# Designing a minibinder for a viral PCNA

The target is proliferating cell nuclear antigen (PCNA) from Megamimivirinae, possibly a single domain of it. PCNA proteins are sliding clamps that hold polymerases on DNA. The site consists of an exposed strand, a neighbouring helix and nearby loops.

Target sequence: MQNTTENFLELVIEKEHVSTLKYTIEIVCSHKSCKIIFDSSTCEDKNKSNIILISQDENKNSVFRAEINATKLRYFNCSVPKVNINVCSQLLANGFSKISSNDPVIIYIKNTKDELFFYNLDKNNNHY

Starting minibinder, 78 residues: MRLVEASHKREGGRVKLSLKITLPPPPPMYFEYEGKNDGVGLFIFFLKKLGKELPPEDRKKLEKFLKEFKKAIEEEKQ

Backbone model:
Amino acid sequence: MQNTTENFLELVIEKEHVSTLKYTIEIVCSHKSCKIIFDSSTCEDKNKSNIILISQDENKNSVFRAEINATKLRYFNCSVPKVNINVCSQLLANGFSKISSNDPVIIYIKNTKDELFFYNLDKNNNHY
Amino acid sequence: MRLVEASHKREGGRVKLSLKITLPPPPPMYFEYEGKNDGVGLFIFFLKKLGKELPPEDRKKLEKFLKEFKKAIEEEKQ
Repeated sequence: MQNTTENFLELVIEKEHVSTLKYTIEIVCSHKSCKIIFDSSTCEDKNKSNIILISQDENKNSVFRAEINATKLRYFNCSVPKVNINVCSQLLANGFSKISSNDPVIIYIKNTKDELFFYNLDKNNNHY
Repeated sequence: MRLVEASHKREGGRVKLSLKITLPPPPPMYFEYEGKNDGVGLFIFFLKKLGKELPPEDRKKLEKFLKEFKKAIEEEKQ
């Protein structure tokens, strides 16, 4: 049985942000891979806790960047101050296409550090 | 959703185009494109999609901003 206290990173995105996040994911995933940074190093500073999505296109020598200030998220917990991951764009975009913008989204990484998980939360905080 | 700031800076066929918005709590989101002028089209499409969710007055400001940006790029090509 997987113990939820074993999550390396865990956060909740409120439903008001989900539609914007979904579209942001789609555009960031226009390249083969994208980088996601989860920075909790300055939780006391409202302007410093960020979720950063970065996509780089070497052919056009261009960068797309999106930043979400995580200070007011319902929940944002990370075992280290900063997590930097590269994610397969195809898998990330496909997964988020199934997410409803009517409910919050939980995002987490297990302590195995091999996969990013995301699900909607219903009114009882069940994943669906 | 409210529009906080939109700006662009152009330099020799490259552009930095940015947008800052606020949502009902929590705090603002920031979006930025930096790169060649011919690569900015997808980002502009994204900004137009966000604009549909803005109040009418903010949407009008964003549309004016994007129109002025496109005009500036076109003048750069002459």

All structures and effects on binding described here are computed, not measured.

At the start, the backbone of the binder's third strand pairs with the target strand: binder Tyr30, Glu32 and Glu34 hydrogen-bond to target Glu67, Arg65 and Val63. Alongside, the binder's first helix covers target Tyr23, Ile27 and Phe64. Each candidate is made from the best design so far, called the reference, and compared with it. Replacements are always in the binder.

## The paired strand and the helix beside it

What do Glu34Met in the third strand and Gly39Ala in the following loop do?

Result: The modelled interaction gets much weaker. Met34 keeps the backbone bond to target Val63, Ala39 grazes target Ser62 where glycine grazed Lys60, and binder Leu50 loses its packing against target Thr20. These small changes do not explain so large a loss.

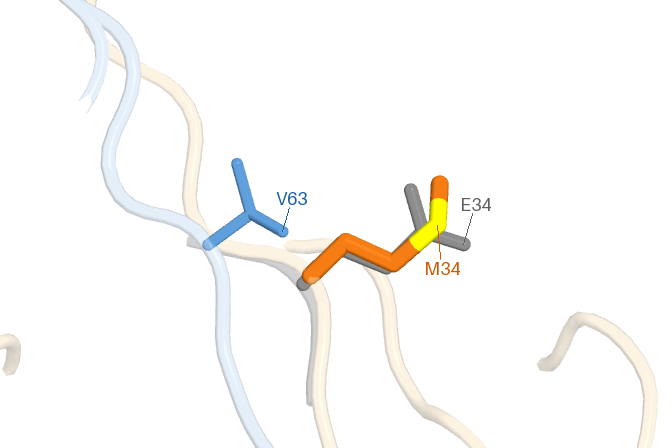
Glu34Met beside target Val63, with the old side chain gray, the new one orange and target residues blue. Only one of the repeated predictions is pictured each time, with dashes for its possible hydrogen bonds; only those that persist from model to model count as bonds in the text.

How does the binder fare with Tyr30Thr and Gly35Ala in the strand, plus Leu50Val in the helix?

Result: This candidate is predicted to be damaging. Thr30 retains the backbone bond to target Glu67 but lacks the ring that lay against it, and the shorter Val50 gives up target Thr20. Binder Pro26 also leaves target Lys72. New contacts from Ala35 to target Ser62 and binder Met29 to target His17 apparently do not compensate.

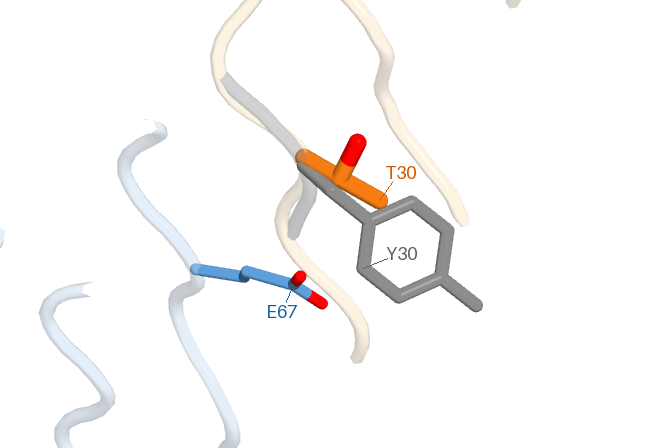
Tyr30Thr next to target Glu67.

What follows from Lys36Glu at the strand's end and Phe46Met in the helix?

Result: The pair is predicted to be severely damaging, and the binder cannot be placed reliably. In the reference, Phe46 sits among target Tyr23, Ile27 and Phe64, while Lys36 only brushes the target. A flexible methionine may fill that hydrophobic patch less well than a ring, though the charge reversal could also matter.

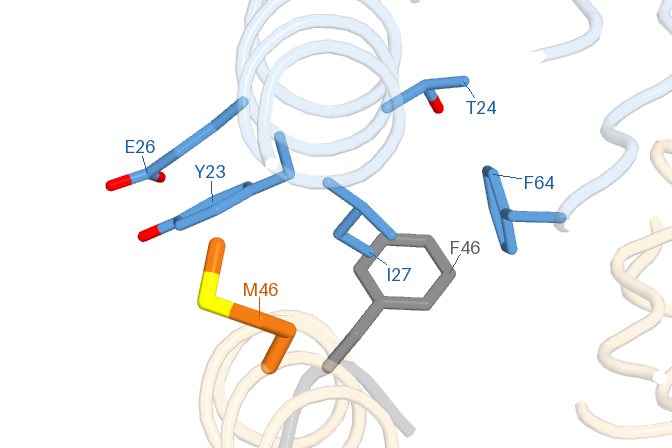
Phe46Met with target Tyr23, Ile27 and Phe64.

What if Glu32Asn, Lys36Leu and Gly39Lys come together?

Result: The modelled interaction becomes far weaker, with no dependable arrangement to inspect. Glu32 originally pairs with target Arg65 through its backbone, and the other two positions lie lightly against the loop around target Lys60. All three replacements alter charge, and their effects cannot be separated.

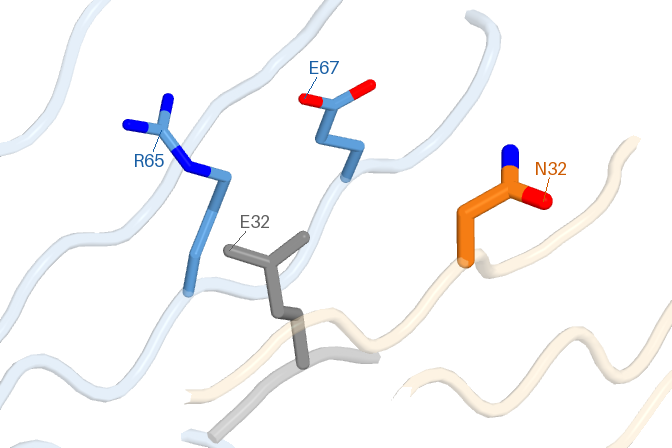
Glu32Asn near target Arg65 and Glu67, with the variant laid onto the reference pose.

And if Glu32Asn is combined with Gly35Ala and Leu50Val?

Result: The prediction is that this set is damaging. Asn32 bonds to the backbone of target Glu67 instead of Arg65, suggesting that the strand slips by two residues. Ala35 now meets target Phe64 and binder Glu53 reaches target Tyr23, while Val50 has no steady partner.

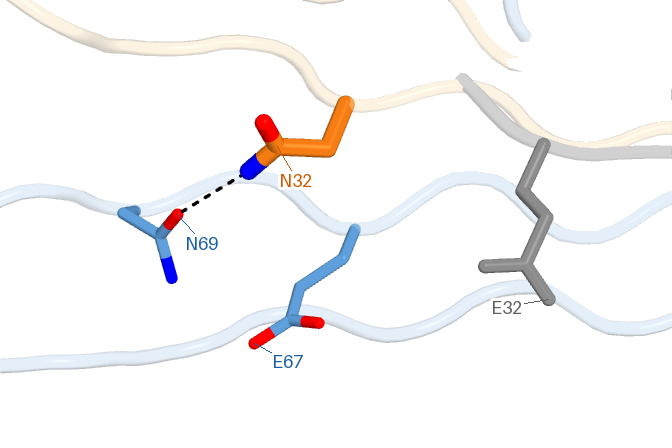
Glu32Asn near target Glu67 and Asn69, with the old binder laid onto the new pose.

## The two ends of the paired strand

What is the effect of Leu23Thr in the second strand, Pro27Gln in the third and Phe46Gly in the helix?

Result: The modelled interaction gets weaker. Thr23 hydrogen-bonds to target His17, where leucine packed, and Gln27 bonds to both His17 and the backbone of target Asn69. Gly46, however, has no side chain to cover the hydrophobic patch, and binder Leu42 loses target Ile27. The added polar bonds probably cannot repay that lost burial.

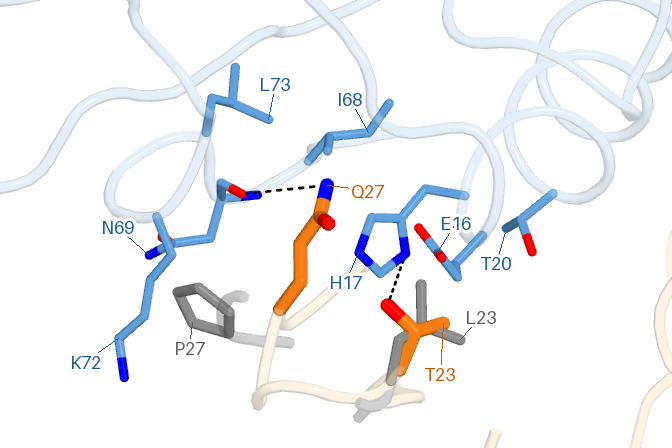
Pro27Gln and Leu23Thr around target His17, Thr20 and Asn69.

How do Ser18Ala, Pro26Gly and Gly39Lys compare with the reference?

Result: They are predicted to be advantageous, and this candidate becomes the reference. The long Lys39 side chain reaches from its loop to target Ser62. Gly26 only skims target Lys72, where proline packed, and position 18 in the second strand still has no steady contact. Binder Leu23 gains a backbone hydrogen bond to target His17 and contact with Thr20, and binder Lys36 settles against target Asn61, although binder Arg14 and Leu50 each lose a contact. No single replacement can take the credit.

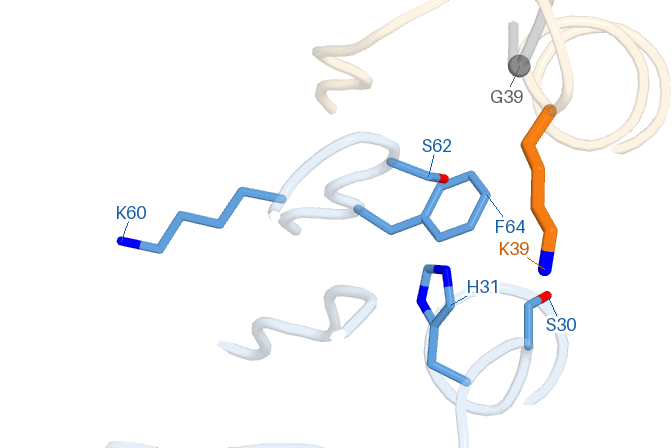
Gly39Lys with target Lys60, Ser62 and Phe64.

What happens with Gly26Trp and Gly35Thr, at opposite ends of the third strand?

Result: The modelled interaction weakens. Both glycines made only glancing contact. Trp26 now rests on target His17, Lys72 and Leu73, and Thr35 hydrogen-bonds to target Asn61 and Ser62, while binder Lys39 loses Ser62. The richer contacts do not explain the outcome; glycine may allow a backbone shape that larger residues strain.

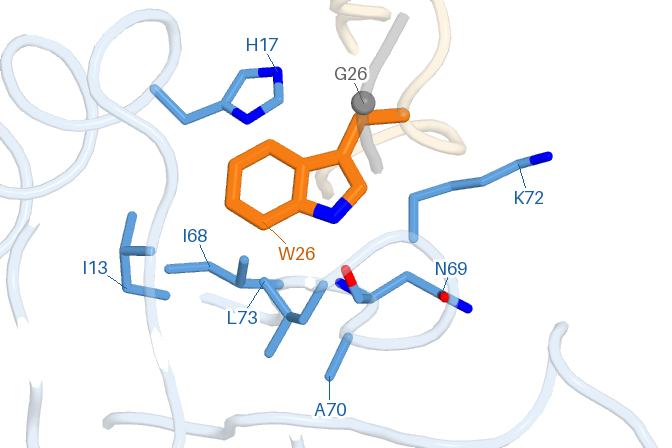
Gly26Trp among target His17, Lys72 and Leu73.

Where do Pro28Leu and Glu34Asp, both in the third strand, lead?

Result: The modelled interaction gets stronger, so both are carried into a new reference. The backbone bonds to target Asn69 and Val63 persist. Binder positions 27 and 28 stop packing against Asn69, while binder Lys39 gains target Asn61. Removing a proline may let the strand relax, but the contacts give no clear cause.

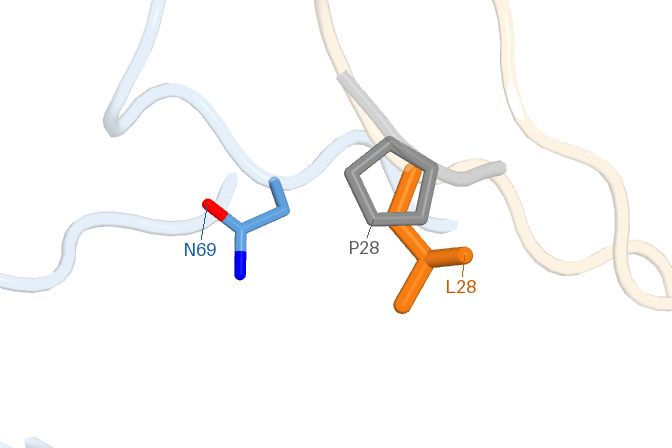
Pro28Leu beside target Asn69.

## The hydrophobic face

What comes of Gly35Ala and Phe46Gly with Gln78Asn at the binder's C-terminus?

Result: The combination is predicted to be highly damaging and yields no trustworthy pose. Gln78 has no steady target contact in the reference, whereas Phe46 covers target Tyr23 and Ile27. Losing that ring is a plausible cause, perhaps compounded by crowding at position 35.

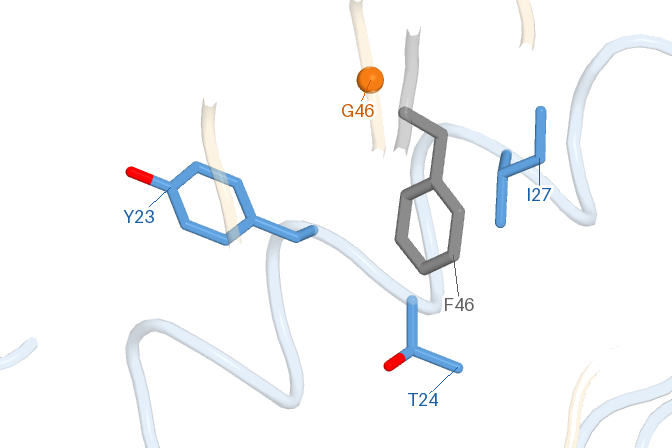
Phe46Gly by target Tyr23, Thr24 and Ile27, with the variant laid onto the reference pose.

What if three leucines turn aromatic, through Leu28Phe, Leu42Tyr and Leu50Phe?

Result: A far weaker modelled interaction follows, and the binder's placement is uncertain. In the reference, Leu28 pairs with target Asn69, Leu42 fits against target Ile27 and Phe64, and Leu50 grazes the target helix. Larger rings may not fit between the helices.

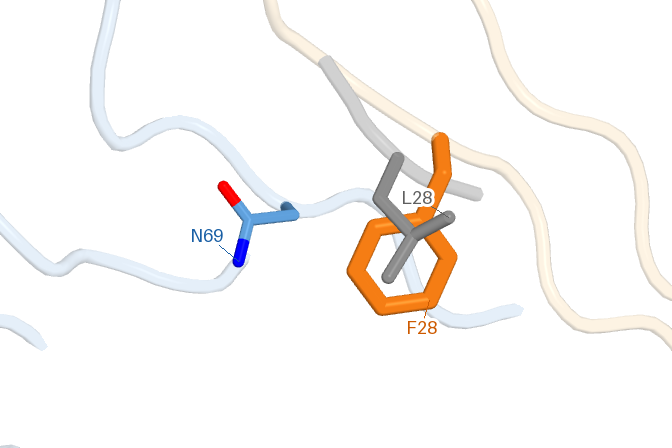
Leu28Phe next to target Asn69.

How does the helix respond to Leu42Val and Phe46Gly?

Result: Together they are predicted to be very damaging, leaving no reliable complex. Both shrink side chains that cover target Ile27 and its neighbours Phe64 and Tyr23. Valine and glycine also favor helices less, so the binder's own structure may suffer.

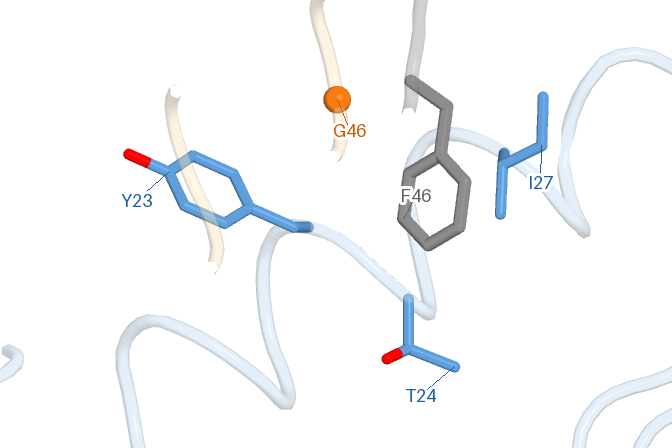
Phe46Gly facing target Tyr23, Thr24 and Ile27, with the variant superimposed on the reference pose.

What do Gly26Val, Phe31Ala and Phe43Asp do across strand and helix?

Result: The modelled interaction gets much weaker, and no convincing pose emerges. In the reference, Phe31 lies on target Thr24 and Ala66, and Phe43 on target Phe64. Alanine would probably leave a cavity, while aspartate would put a charge against a nonpolar ring.

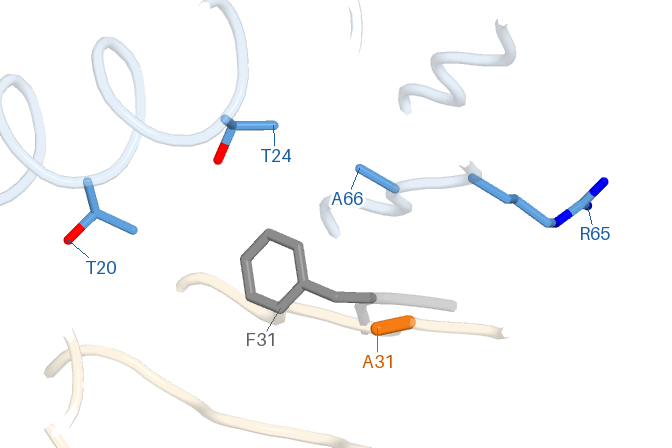
Phe31Ala near target Thr24 and Ala66, with the variant laid onto the reference pose.

## Side chains along and around the strand pair

What is the outcome of Tyr30Thr with Glu32Asn in mid-strand?

Result: This pair is predicted to be damaging. Both backbone bonds survive, but the tyrosine's packing against target Glu67 disappears. Binder Asp38 also comes close to the like-charged target Asp57, and binder Lys39 trades target Asn61 for a bond to the backbone of target Ser30. Side chains seem to matter even where the pairing holds.

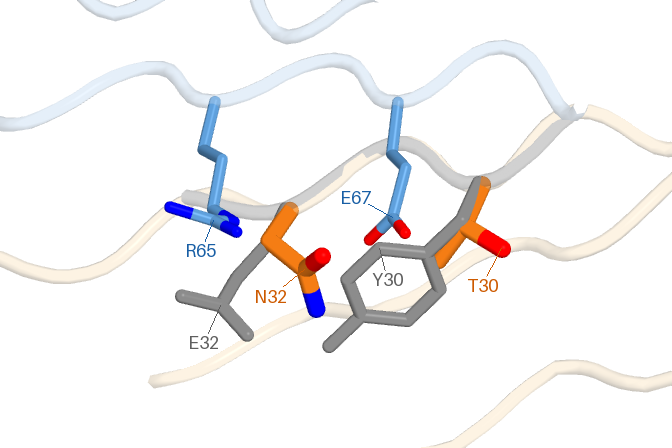
Tyr30Thr and Glu32Asn opposite target Arg65 and Glu67.

And Tyr30Thr with Gly35Ala?

Result: Again the modelled interaction gets weaker. Thr30 keeps only the backbone bond to target Glu67, and Ala35 touches the target as lightly as glycine. Binder Tyr33 shifts its hydrogen bond from target Asn61 to Ser62, which binder Lys39 leaves. Every candidate with Thr30 loses the packing on Glu67, though none tests that replacement alone.

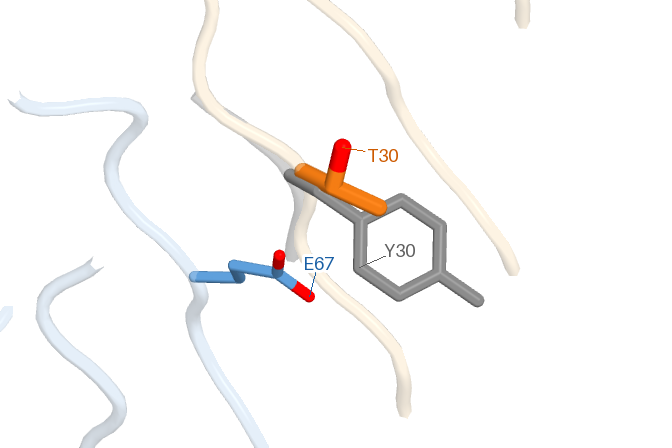
Tyr30Thr beside target Glu67.

How do Phe31Glu, Lys36Ser and Leu42Trp fare?

Result: They are predicted to be severely damaging, with no settled position for the binder. Glutamate would bring a charge to where Phe31 meets target Thr24 and Ala66. Serine may lose the lysine's packing against target Asn61, and tryptophan may overfill the space by target Ile27 and Phe64.

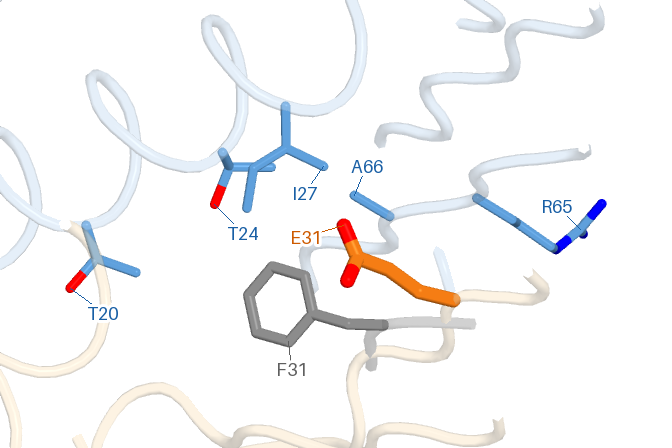
Phe31Glu with target Thr24, Ile27 and Ala66.

What happens when Glu32Asn and Gly35Ala are the only replacements?

Result: The modelled interaction becomes much weaker. Asn32 keeps the backbone bond to target Arg65, and Ala35 presses on target Ser62, which binder Lys39 no longer does. Binder Tyr30 loses its packing on target Glu67, and binder Tyr33 again switches its hydrogen bond to Ser62. The extra methyl may disturb this corner, though the contacts hardly explain the size of the loss.

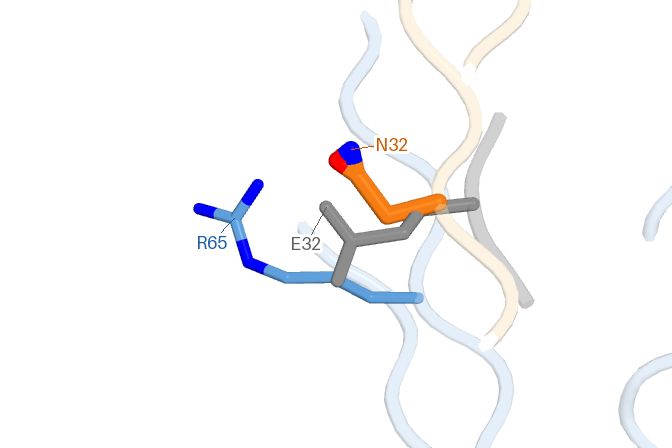
Glu32Asn opposite target Arg65.

What about Leu19Ile in the second strand, together with Phe46Gly?

Result: This candidate is predicted to be very damaging and cannot be positioned with confidence. Leu19 has no steady target contact, so the likelier cause is removal of the ring from target Tyr23 and Ile27, although isoleucine could affect the binder's fold.

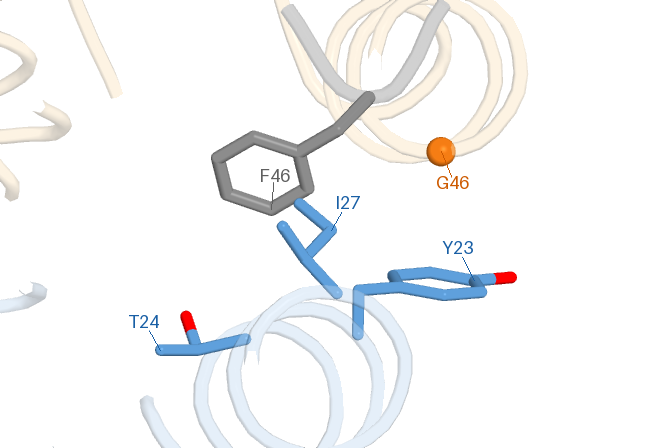
Phe46Gly with target Tyr23, Thr24 and Ile27.

What do Arg14Gln and Leu23Ile in the second strand do alongside Phe31Gln?

Result: The modelled interaction gets far weaker, without a credible pose. In the reference, Arg14 bonds to the backbone of target Lys60, Leu23 rests on target His17 and Thr20, and Phe31 covers target Thr24 and Ala66. Polar glutamine probably suits that last spot poorly, but any of the three could contribute.

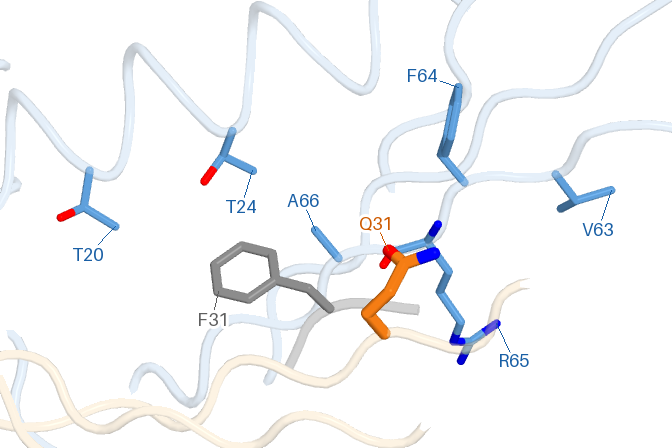
Phe31Gln near target Thr24 and Ala66, with the variant laid onto the reference pose.

## The whole interface

The best design carries Ser18Ala, Pro26Gly, Pro28Leu, Glu34Asp and Gly39Lys. Its modelled interaction is far stronger than that of the starting design, and its interface is predicted with confidence.

Final sequence: MRLVEASHKREGGRVKLALKITLPPGPLMYFEYDGKNDKVGLFIFFLKKLGKELPPEDRKKLEKFLKEFKKAIEEEKQ

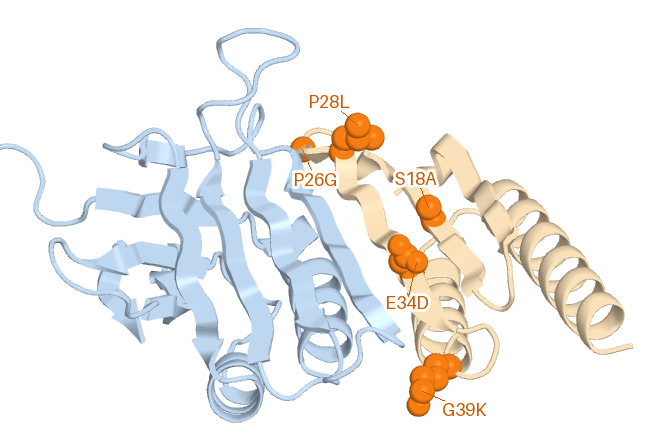
The final complex, with the target pale blue, the binder pale orange and side chains that differ from the start as orange spheres.

The predictions favor a binder strand that pairs along the target strand, with binder positions 28, 30, 32, 34 and 36 bonding to target Asn69, Glu67, Arg65, Val63 and Asn61. These backbone bonds accommodate Leu28 and Asp34, yet candidates that give up Tyr30 or Glu32 all fare worse.

Beside the strand, they favor well-fitted hydrophobic side chains: binder Phe31 on target Thr24 and Ala66, and binder Leu42, Phe43 and Phe46 over target Tyr23, Ile27 and Phe64. At the edges, binder Leu23 and Met29 cover target Thr20, binder Lys39 reaches target Asn61 and Ser62, and binder Lys49 forms a salt bridge with target Glu26.

Because replacements always come in groups, lessons about single positions remain inferences. On that basis, the predictions favor keeping the rings at binder positions 31 and 46, leucine at 42 and glycine at 35. They argue against putting charge into the hydrophobic face or trading its packing for extra hydrogen bonds at the rim.